The target is a PAS domain-containing protein from Nisaea.

Target sequence: MTRAAHSMAEMRRLLPSIENPSIAEFAEYWMSIHPQDRLPSRENFDPVEIPRLLPHIVLVDVESDPLRFQVRVQGTEVCRAMGRDLKGHYLDESFEDFESTYPYIDRRRVVETGLPTHRLGSPSLPFALDFIPIERLHLPLSTDGRTVDKVLSIFLYQQKHKNWLVDRTF

Starting binder sequence: MKLLRKMVGTDEDIDIAPELLAYLDGFDKEEIKEVLSELLEFYVELNDIEMSEDKKDKIVDEVADYIMKLQQ

Here is the predicted structure of the unmutated complex.
């Protein structure tokens, strides 16, 4: 089975565990843009098709030897939640002991395996509401259909806390 | 991204994705500009395009005006 076929199978396996409907929508979009037997490339990804999701998305470039992630785009809601925009910066410059952190571990797994990763848990970065779990999905992009050279990530607060967040802000 | 290419350099009818127009239906100009600004940011980075903030603002404002006109 090709890397792309394994990646698609993994995404299908993860879908039932995704709690936030916007993350599920993003997962299904990424599945829909696959060329046959290839991971999708940046050219397959068309932001016009998912405008509502873009504020929650981060795109990083992957560098090899050593493995590094450079932020190319950080969605405006991610900027607001973090209080800063990492565009142009490497993730290893923003985290102490980066290689032991989930931002590294999750993305390294995507790069090495070509498989999506999904995680519910406490924020790895200081967000405005850092006591509420964040749901994350990390997805590979590949120019050659096998080698992961970009990672798309989407972040939303866990859906089951949404109602009390509204009460707290007013 | 056909939408942004056609908008910036065309003497022709602008081809805006029907999905985007449907999403923007009922939005005011400022809401449309926010969506377009996010789209443009992804577009320039995905395509390695250098573009000043002033030029981005101008394109967003012009495209927002065009979309408002289509909604009339």
């Amino acid at each position: 089975m090709t890397r792309a076929a394994h990646s698609m199978a993994e995404m299908r396996r993860l879908l039932p565990s995704i709690e936030n409907p916007s993350i599920a929508e993003f997962a299904e979009y990424w599945m829909s843009i696959h060329p046959q037997d290839r991971l999708p490339s940046r050219e397959n990804f068309d932001p016009v098709e998912i405008p509502r999701l873009l504020p929650h998305i981060v795109l990083v470039d992957v560098e090899s030897d050593p493995l590094r992630f450079q932020v190319r785009v950080q969605g405006t809601e991610v900027c607001r939640a973090m209080g800063r925009d990492l565009k142009g910066h490497y993730l290893d410059e923003s985290f102490e002991d980066f290689e032991s952190t989930y931002p590294y571990i999750d993305r390294r797994r995507v790069v090495e395996t070509g498989l999506p990763t999904h995680r519910l848990g406490s924020p790895s970065l200081p967000f405005a509401l850092d006591f509420i779990p964040i749901e994350r999905l990390h997805l590979p992009l590949s120019t050659d259909g096998r080698t992961v050279d970009k990672v798309l990530s989407i972040f939303l607060y866990q859906q089951k806390h949404k109602n009390w967040l509204v009460d707290r802000t007013f | 991204m056909k939408l942004l290419r056609k908008m910036v350099g065309t003497d022709e009818d602008i081809d805006i994705a029907p999905e985007l127009l449907a999403y923007l239906d009922g939005f005011d100009k400022e809401e449309i500009k926010e969506v377009l600004s996010e789209l443009l940011e992804f577009y320039v980075e995905l395509n390695d395009i250098e573009m000043s903030e002033d030029k981005k603002d101008k394109i967003v404002d012009e495209v927002a005006d065009y979309i408002m006109k289509l909604q009339q």

All structures and effects described here were computed, with each outcome resting on how a predicted interface scored, and nothing was measured.

## Candidate 1: Phe42Asn

Phe42Asn, in the binder's third helix, was a large predicted loss against the starting design, which remained the parent. The phenylalanine had rested against the target's Pro47, Leu54, Ile57 and Val73, whereas the asparagine variant could not be placed reliably. A small polar amide is probably a poor partner for that hydrophobic patch.

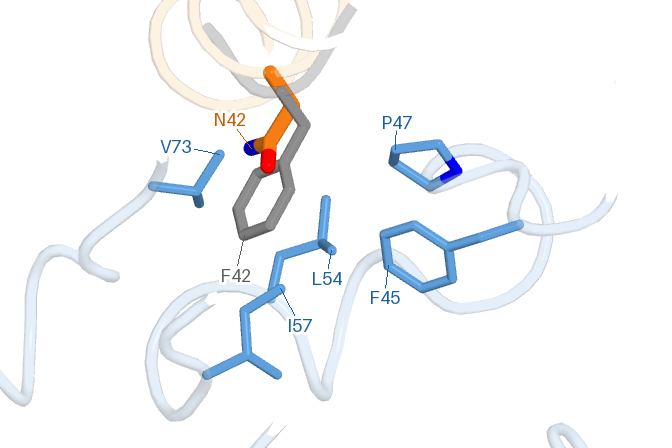
Phe42Asn near target Pro47, Leu54, Ile57 and Val73, with the old side chain gray, the new one orange and target residues blue. Here and below, any dashes link polar atoms that lie close in one sampled model; some don't hold up in repeat predictions, and the text doesn't count them.

## Candidate 2: Tyr23Phe

With Tyr23Phe in helix 2, the design was inferior by the score. Either ring lay against the target's Pro51 and Arg52, although binder Met1 lost touch with target Pro47. The missing hydroxyl may have suited the polar surroundings of the arginine, but no lost hydrogen bond was seen to support that.

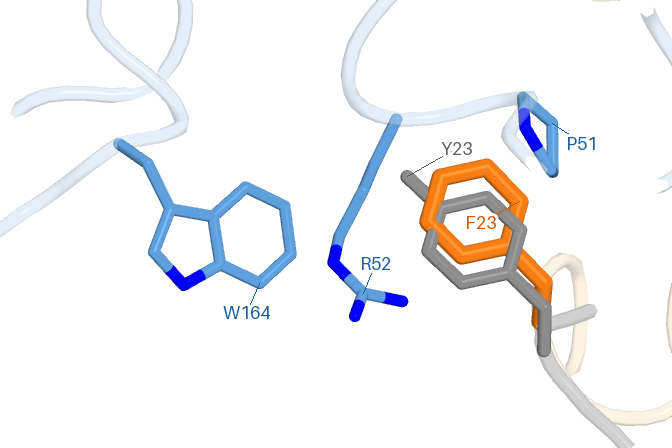
Tyr23Phe beside target Pro51, Arg52 and Trp164.

## Candidate 3: Glu38Arg and Glu41Lys

The helix 3 substitutions Glu38Arg and Glu41Lys gave what is expected to be a much weaker binder. Glu38 had touched the target's Leu54, Pro55 and Thr76 and hydrogen-bonded to that threonine's backbone and side chain, while Glu41 had formed a salt bridge with target Lys87. No dependable binding pose emerged after the charge reversals. Lost hydrogen bonds and repulsion from Lys87 are both plausible causes.

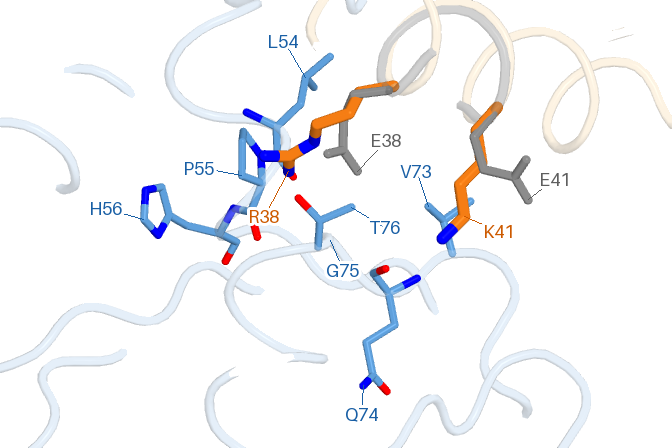
Glu38Arg and Glu41Lys overlaid on the parent's pose, near target Leu54, Pro55, Val73 and Thr76.

## Candidate 4: Ala17Ser and Glu41Asp

Combining Ala17Ser with Glu41Asp left the score essentially level, and neither was kept. Binder loop residue 17 only grazed target Val48 in either form. The shorter Asp41 gave up the salt bridge to target Lys87 and just brushed target Val73, suggesting that this bridge contributed little.

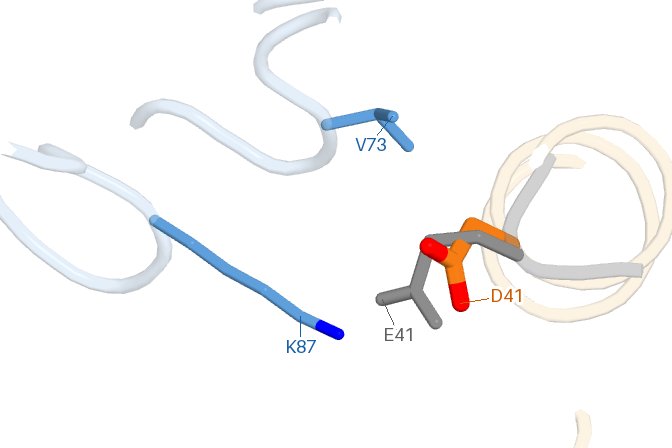
Glu41Asp with target Val73 and Lys87.

## Candidate 5: Glu41Val

Glu41Val brought no appreciable predicted gain or loss, so the parent stood. Valine removed both the charge and the salt bridge, making only glancing contact with the target's Val73 and Lys87. This tested the bridge more cleanly, and again it looked dispensable, perhaps because binder Glu45 also paired with Lys87 in the parent.

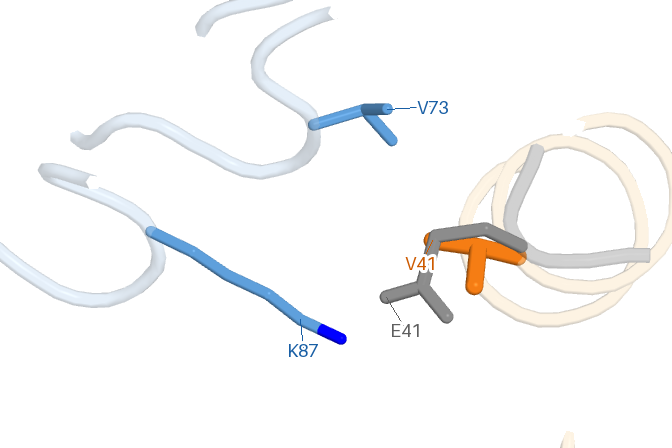
Glu41Val next to target Val73 and Lys87.

## Candidate 6: Leu3Ile

Leu3Ile, in helix 1, scored about the same as the parent and was not adopted. Neither isomer made lasting contact with the target, so moving the side chain's branch point had little to affect at the interface.

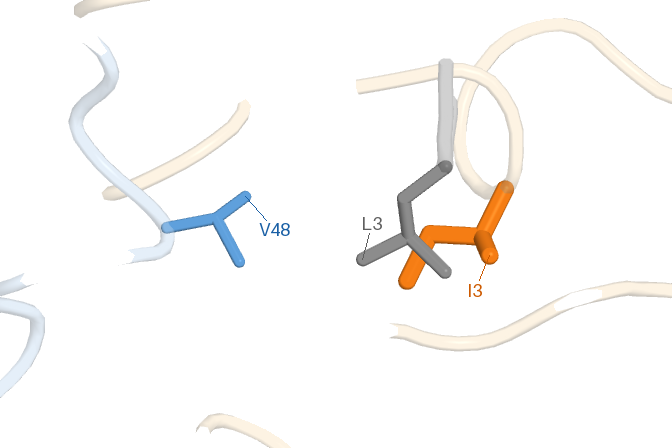
Leu3Ile in the vicinity of target Val48.

## Candidate 7: Leu20Phe and Phe42Tyr

A large predicted loss followed Leu20Phe together with Phe42Tyr. In helix 2, Phe20 kept the leucine's contacts with target Val48 and Pro51. Tyr42 still met the target's Pro47, Leu54 and Val73 but exchanged Ile57 for Phe45, and binder Leu46 came away from target Phe45 and Pro47. A hydroxyl forced into a hydrophobic site could have disturbed the packing, though the extra bulk at binder position 20 may share the blame.

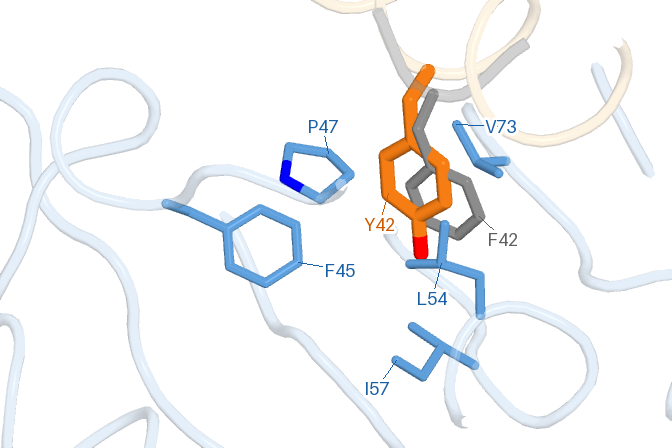
Phe42Tyr among target Phe45, Pro47, Leu54, Ile57 and Val73.

## Candidate 8: Leu39Phe

Leu39Phe, in helix 3, was far inferior by the score. The leucine had spanned the target's Pro47, Val48 and Leu54. The ring no longer met Leu54, and binder Asp48 lost its salt bridge to target Arg72. Since both side chains are hydrophobic, the likely problem was shape, with a broad, rigid ring changing how the helix sat.

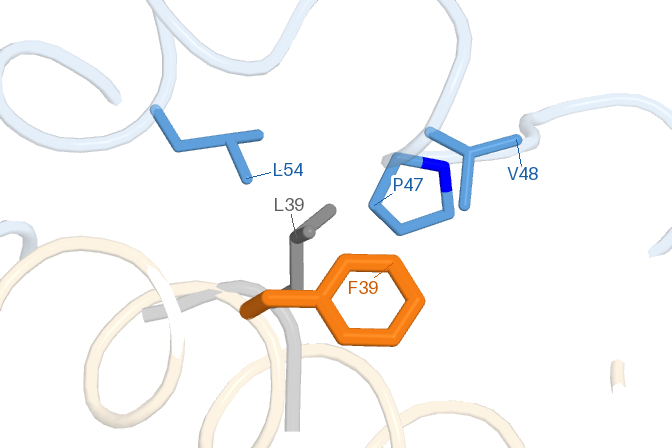
Leu39Phe facing target Pro47, Val48 and Leu54.

## Candidate 9: Met1Phe

Met1Phe, at the binder's N-terminus, is expected to bind about as well as the parent and was set aside. Methionine had touched the target's Asp46, Pro47 and Val48. Phenylalanine traded Val48 for Phe45 and added a backbone hydrogen bond to Asp46. New contacts at a potentially mobile chain end need not add up to a net benefit.

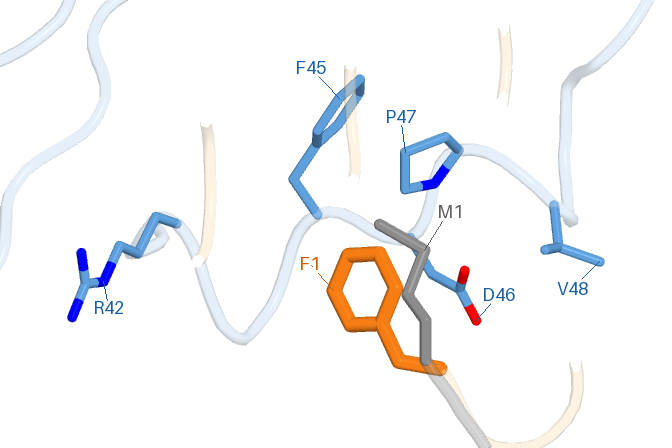
Met1Phe alongside target Phe45, Asp46, Pro47 and Val48.

## Candidate 10: Asn47Tyr

Asn47Tyr, at the end of helix 3, was a predicted gain and became the new parent. Asparagine had scarcely reached target Arg42. Tyrosine lay against the target's Arg42 and Glu43 and hydrogen-bonded to the backbone of Arg42 and Phase-adjacent loop residue Phe45. A long ring with a polar tip apparently suited this rim of the site.

Binder Leu3 and Ala17 also settled onto target Val48. Those additions and the tyrosine's contacts seem to have outweighed Met1 leaving target Pro47 and binder Glu19 approaching the like-charged target Glu49.

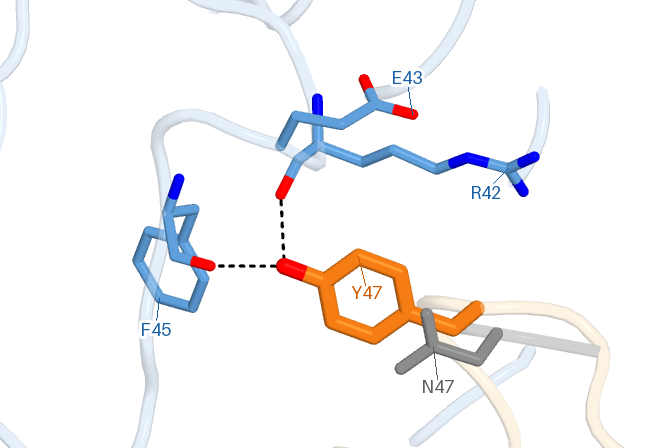
Asn47Tyr with target Arg42, Glu43 and Phe45.

## Candidate 11: Tyr23His and Phe42Ser

The candidate carrying Tyr23His and Phe42Ser is expected to be a far weaker binder than its parent. Tyr23 had covered target Pro51 and Arg52, and Phe42 had contacted the target's Phe45, Pro47, Leu54, Ile57, Leu59 and Val73. The variant had no trustworthy placement. Serine leaving that hydrophobic patch bare would fit the Phe42Asn result, but the histidine's share is unknown.

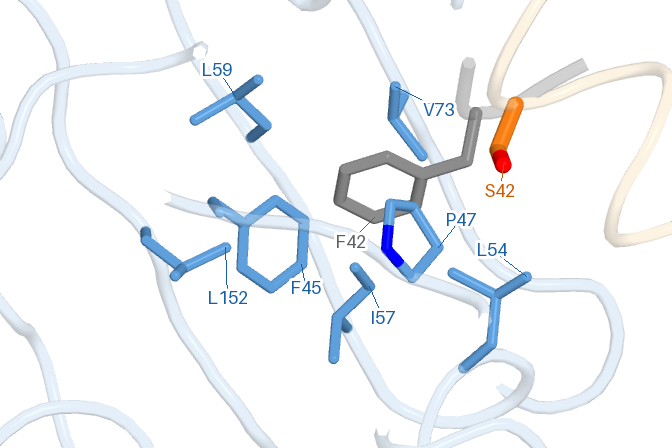
Phe42Ser with target Phe45, Pro47, Leu54, Ile57, Leu59 and Val73.

## Candidate 12: Phe42Pro and Leu46Phe

Phe42Pro plus Leu46Phe was heavily inferior by the score. One helical turn beyond Phe42, Leu46 had touched the target's Arg42, Phe45, Pro47 and Leu59, with a backbone hydrogen bond to Arg42. The prediction again failed to settle on a pose. Proline removes the ring and tends to disrupt helices, so this result says little about Phe46 by itself.

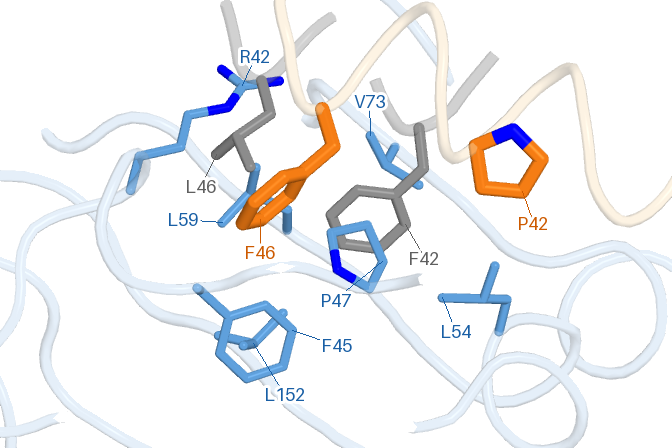
Phe42Pro and Leu46Phe near target Arg42, Phe45, Pro47, Leu54, Leu59 and Val73.

## Candidate 13: Ala17Pro and Leu39Met

Ala17Pro with Leu39Met proved superior by the score, and both were carried forward. Pro17 touched target Val48 more lightly than alanine had, while Met39 preserved the contacts with target Pro47, Val48 and Leu54. Elsewhere, binder Met1 gained target Asp46 and Pro47, Leu4 gained Pro47 as Leu46 lost it, and binder Glu19 moved away from target Glu49.

Proline may have stiffened the loop, and flexible methionine may have fitted the surface more closely. Neither was tried alone, so the credit belongs to the pair.

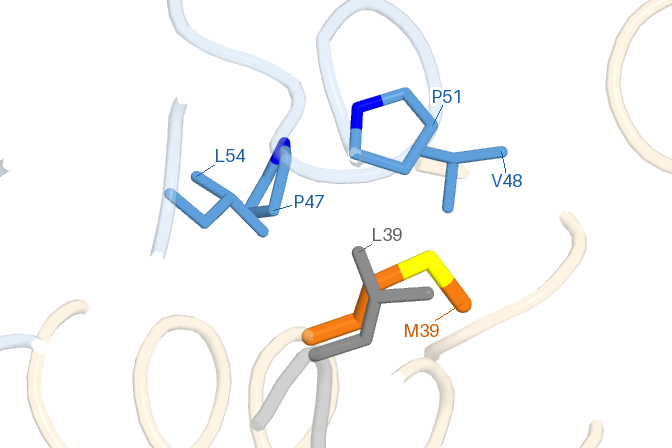
Leu39Met against target Pro47, Val48, Pro51 and Leu54.

## Candidate 14: Phe42Asn

In the updated parent, Phe42Asn again produced a large predicted loss. Without the ring on the target's Pro47, Leu54, Ile57 and Val73, no convincing pose was found. The substitutions gathered since the start evidently could not replace this hydrophobic anchor.

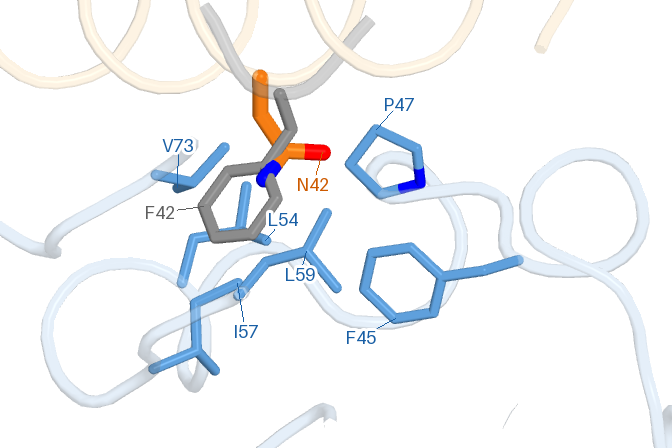
Phe42Asn surrounded by target Phe45, Pro47, Leu54, Ile57, Leu59 and Val73.

## Candidate 15: Leu46Ala

Leu46Ala is expected to make a much weaker binder. Leucine had contacted target Phe45 and Leu59 and made a backbone hydrogen bond to target Arg42, whereas alanine merely skimmed Arg42. Binder Phe42 picked up a backbone hydrogen bond to that arginine, but binder Tyr47 and Asp48 lost their packing and salt bridge with it, and Glu38 left target Pro55. The leucine's bulk probably helped seat the whole helix.

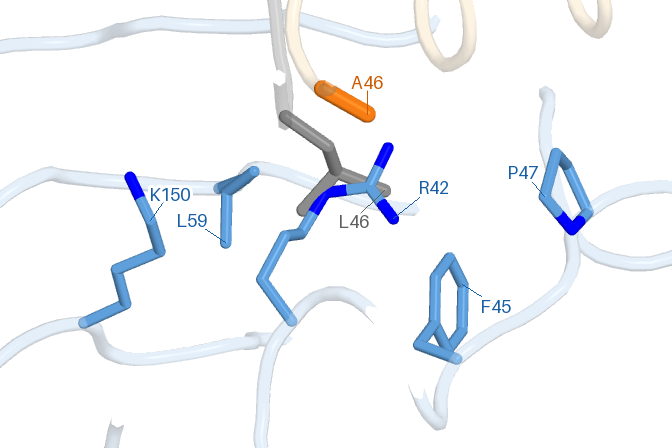
Leu46Ala near target Arg42, Phe45, Pro47, Leu59 and Lys150.

## Candidate 16: Leu3Trp

Leu3Trp was inferior to the parent by the score. By now binder Leu3 touched target Val48, and tryptophan did likewise, while binder Leu20 gained that contact and Leu4 lost it. The large indole may have crowded its neighbors, but the contacts offer no firm explanation.

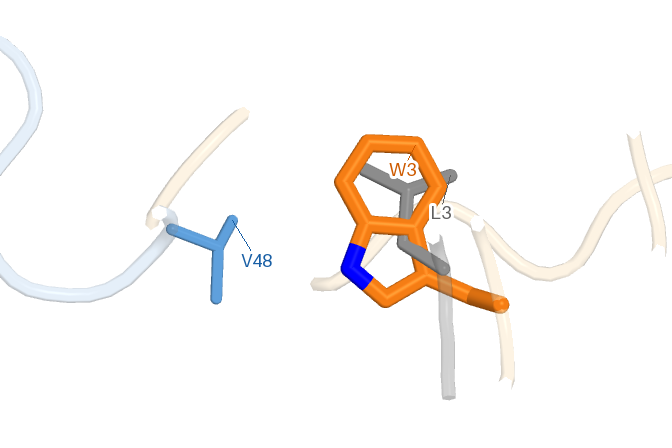
Leu3Trp next to target Val48.

## Candidate 17: Met39Phe and Phe42Tyr

Together, Met39Phe and Phe42Tyr amounted to a large predicted loss. Phe39 kept the target's Pro47, Val48 and Leu54 and added Pro51, while Tyr42 again swapped target Ile57 for Phe45. Binder Tyr43 gained a hydrogen bond to target Asp46 and Leu20 reached target Val48, but Met1 and Leu4 lost their hold on target Pro47, Met1 left Asp46, and Glu19 again neared target Glu49.

Both substitutions had appeared in earlier losses, and enlarging these neighboring side chains probably strained the fit. Because Phe39 retained target Leu54 here, losing that contact is not a general explanation for its poor showing.

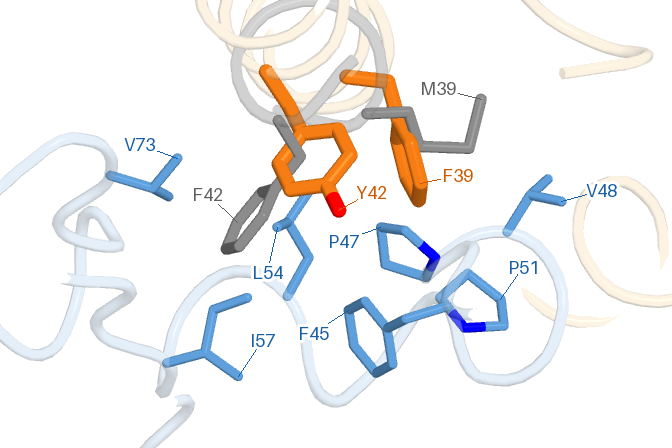
Met39Phe and Phe42Tyr with target Phe45, Pro47, Val48, Pro51, Leu54, Ile57 and Val73.

## Candidate 18: Ile59Ala

Ile59Ala, in helix 4, is expected to be a stronger binder and replaced the parent. Neither side chain had a persistent target contact, and the only differences were binder Met1 leaving target Pro47 and Leu3 leaving target Val48. These do not account for the gain, which may have come indirectly from the binder's own packing.

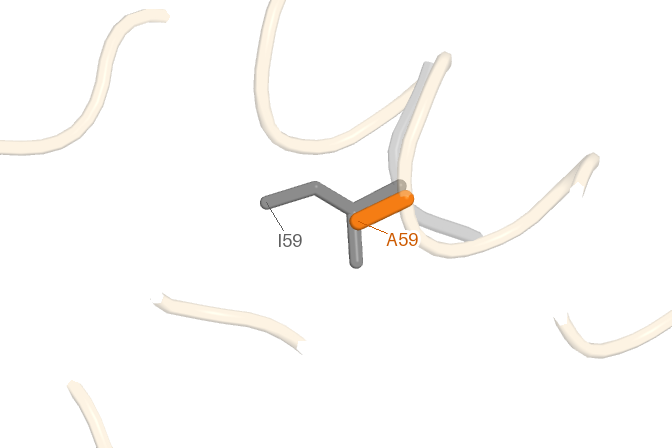
Ile59Ala, with no target residue near enough to be drawn.

## The resulting design

The best design overall carried Ala17Pro, Leu39Met, Asn47Tyr and Ile59Ala. It was far superior to the start by the score, and its interface was predicted with confidence.

Final binder sequence: MKLLRKMVGTDEDIDIPPELLAYLDGFDKEEIKEVLSEMLEFYVELYDIEMSEDKKDKAVDEVADYIMKLQQ

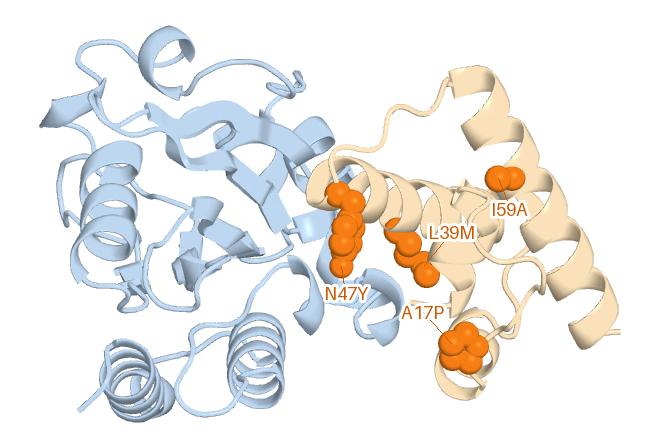
The final complex, with the target pale blue, the binder pale orange and side chains that differ from the start as orange spheres.

The predictions favored a binder whose third helix covered the target's hydrophobic patch with closely fitted side chains. That meant phenylalanine at binder position 42 against target Pro47, Leu54, Ile57 and Val73, leucine at 46 against target Phe45 and Leu59, and methionine or leucine at 39 against target Pro47, Val48 and Leu54.

Around that core, they favored binder Tyr47 beside target Arg42 and Tyr23 over target Pro51 and Arg52. Pro17, in combination with Met39, and Ala59 were also preferred, for less clear reasons. Binder Glu38 hydrogen-bonded to target Thr76, Glu45 paired with target Arg72 and Lys87, and Asp48 paired with target Arg42 and Arg72, although none was tested alone. Binder positions 1 and 41 tolerated some change.

The changes to avoid, as modelled, were replacing binder Phe42, especially with a small polar residue, trimming Leu46 to alanine, putting phenylalanine at 39 or 23 or tryptophan at 3, and reversing the charges at 38 and 41 together.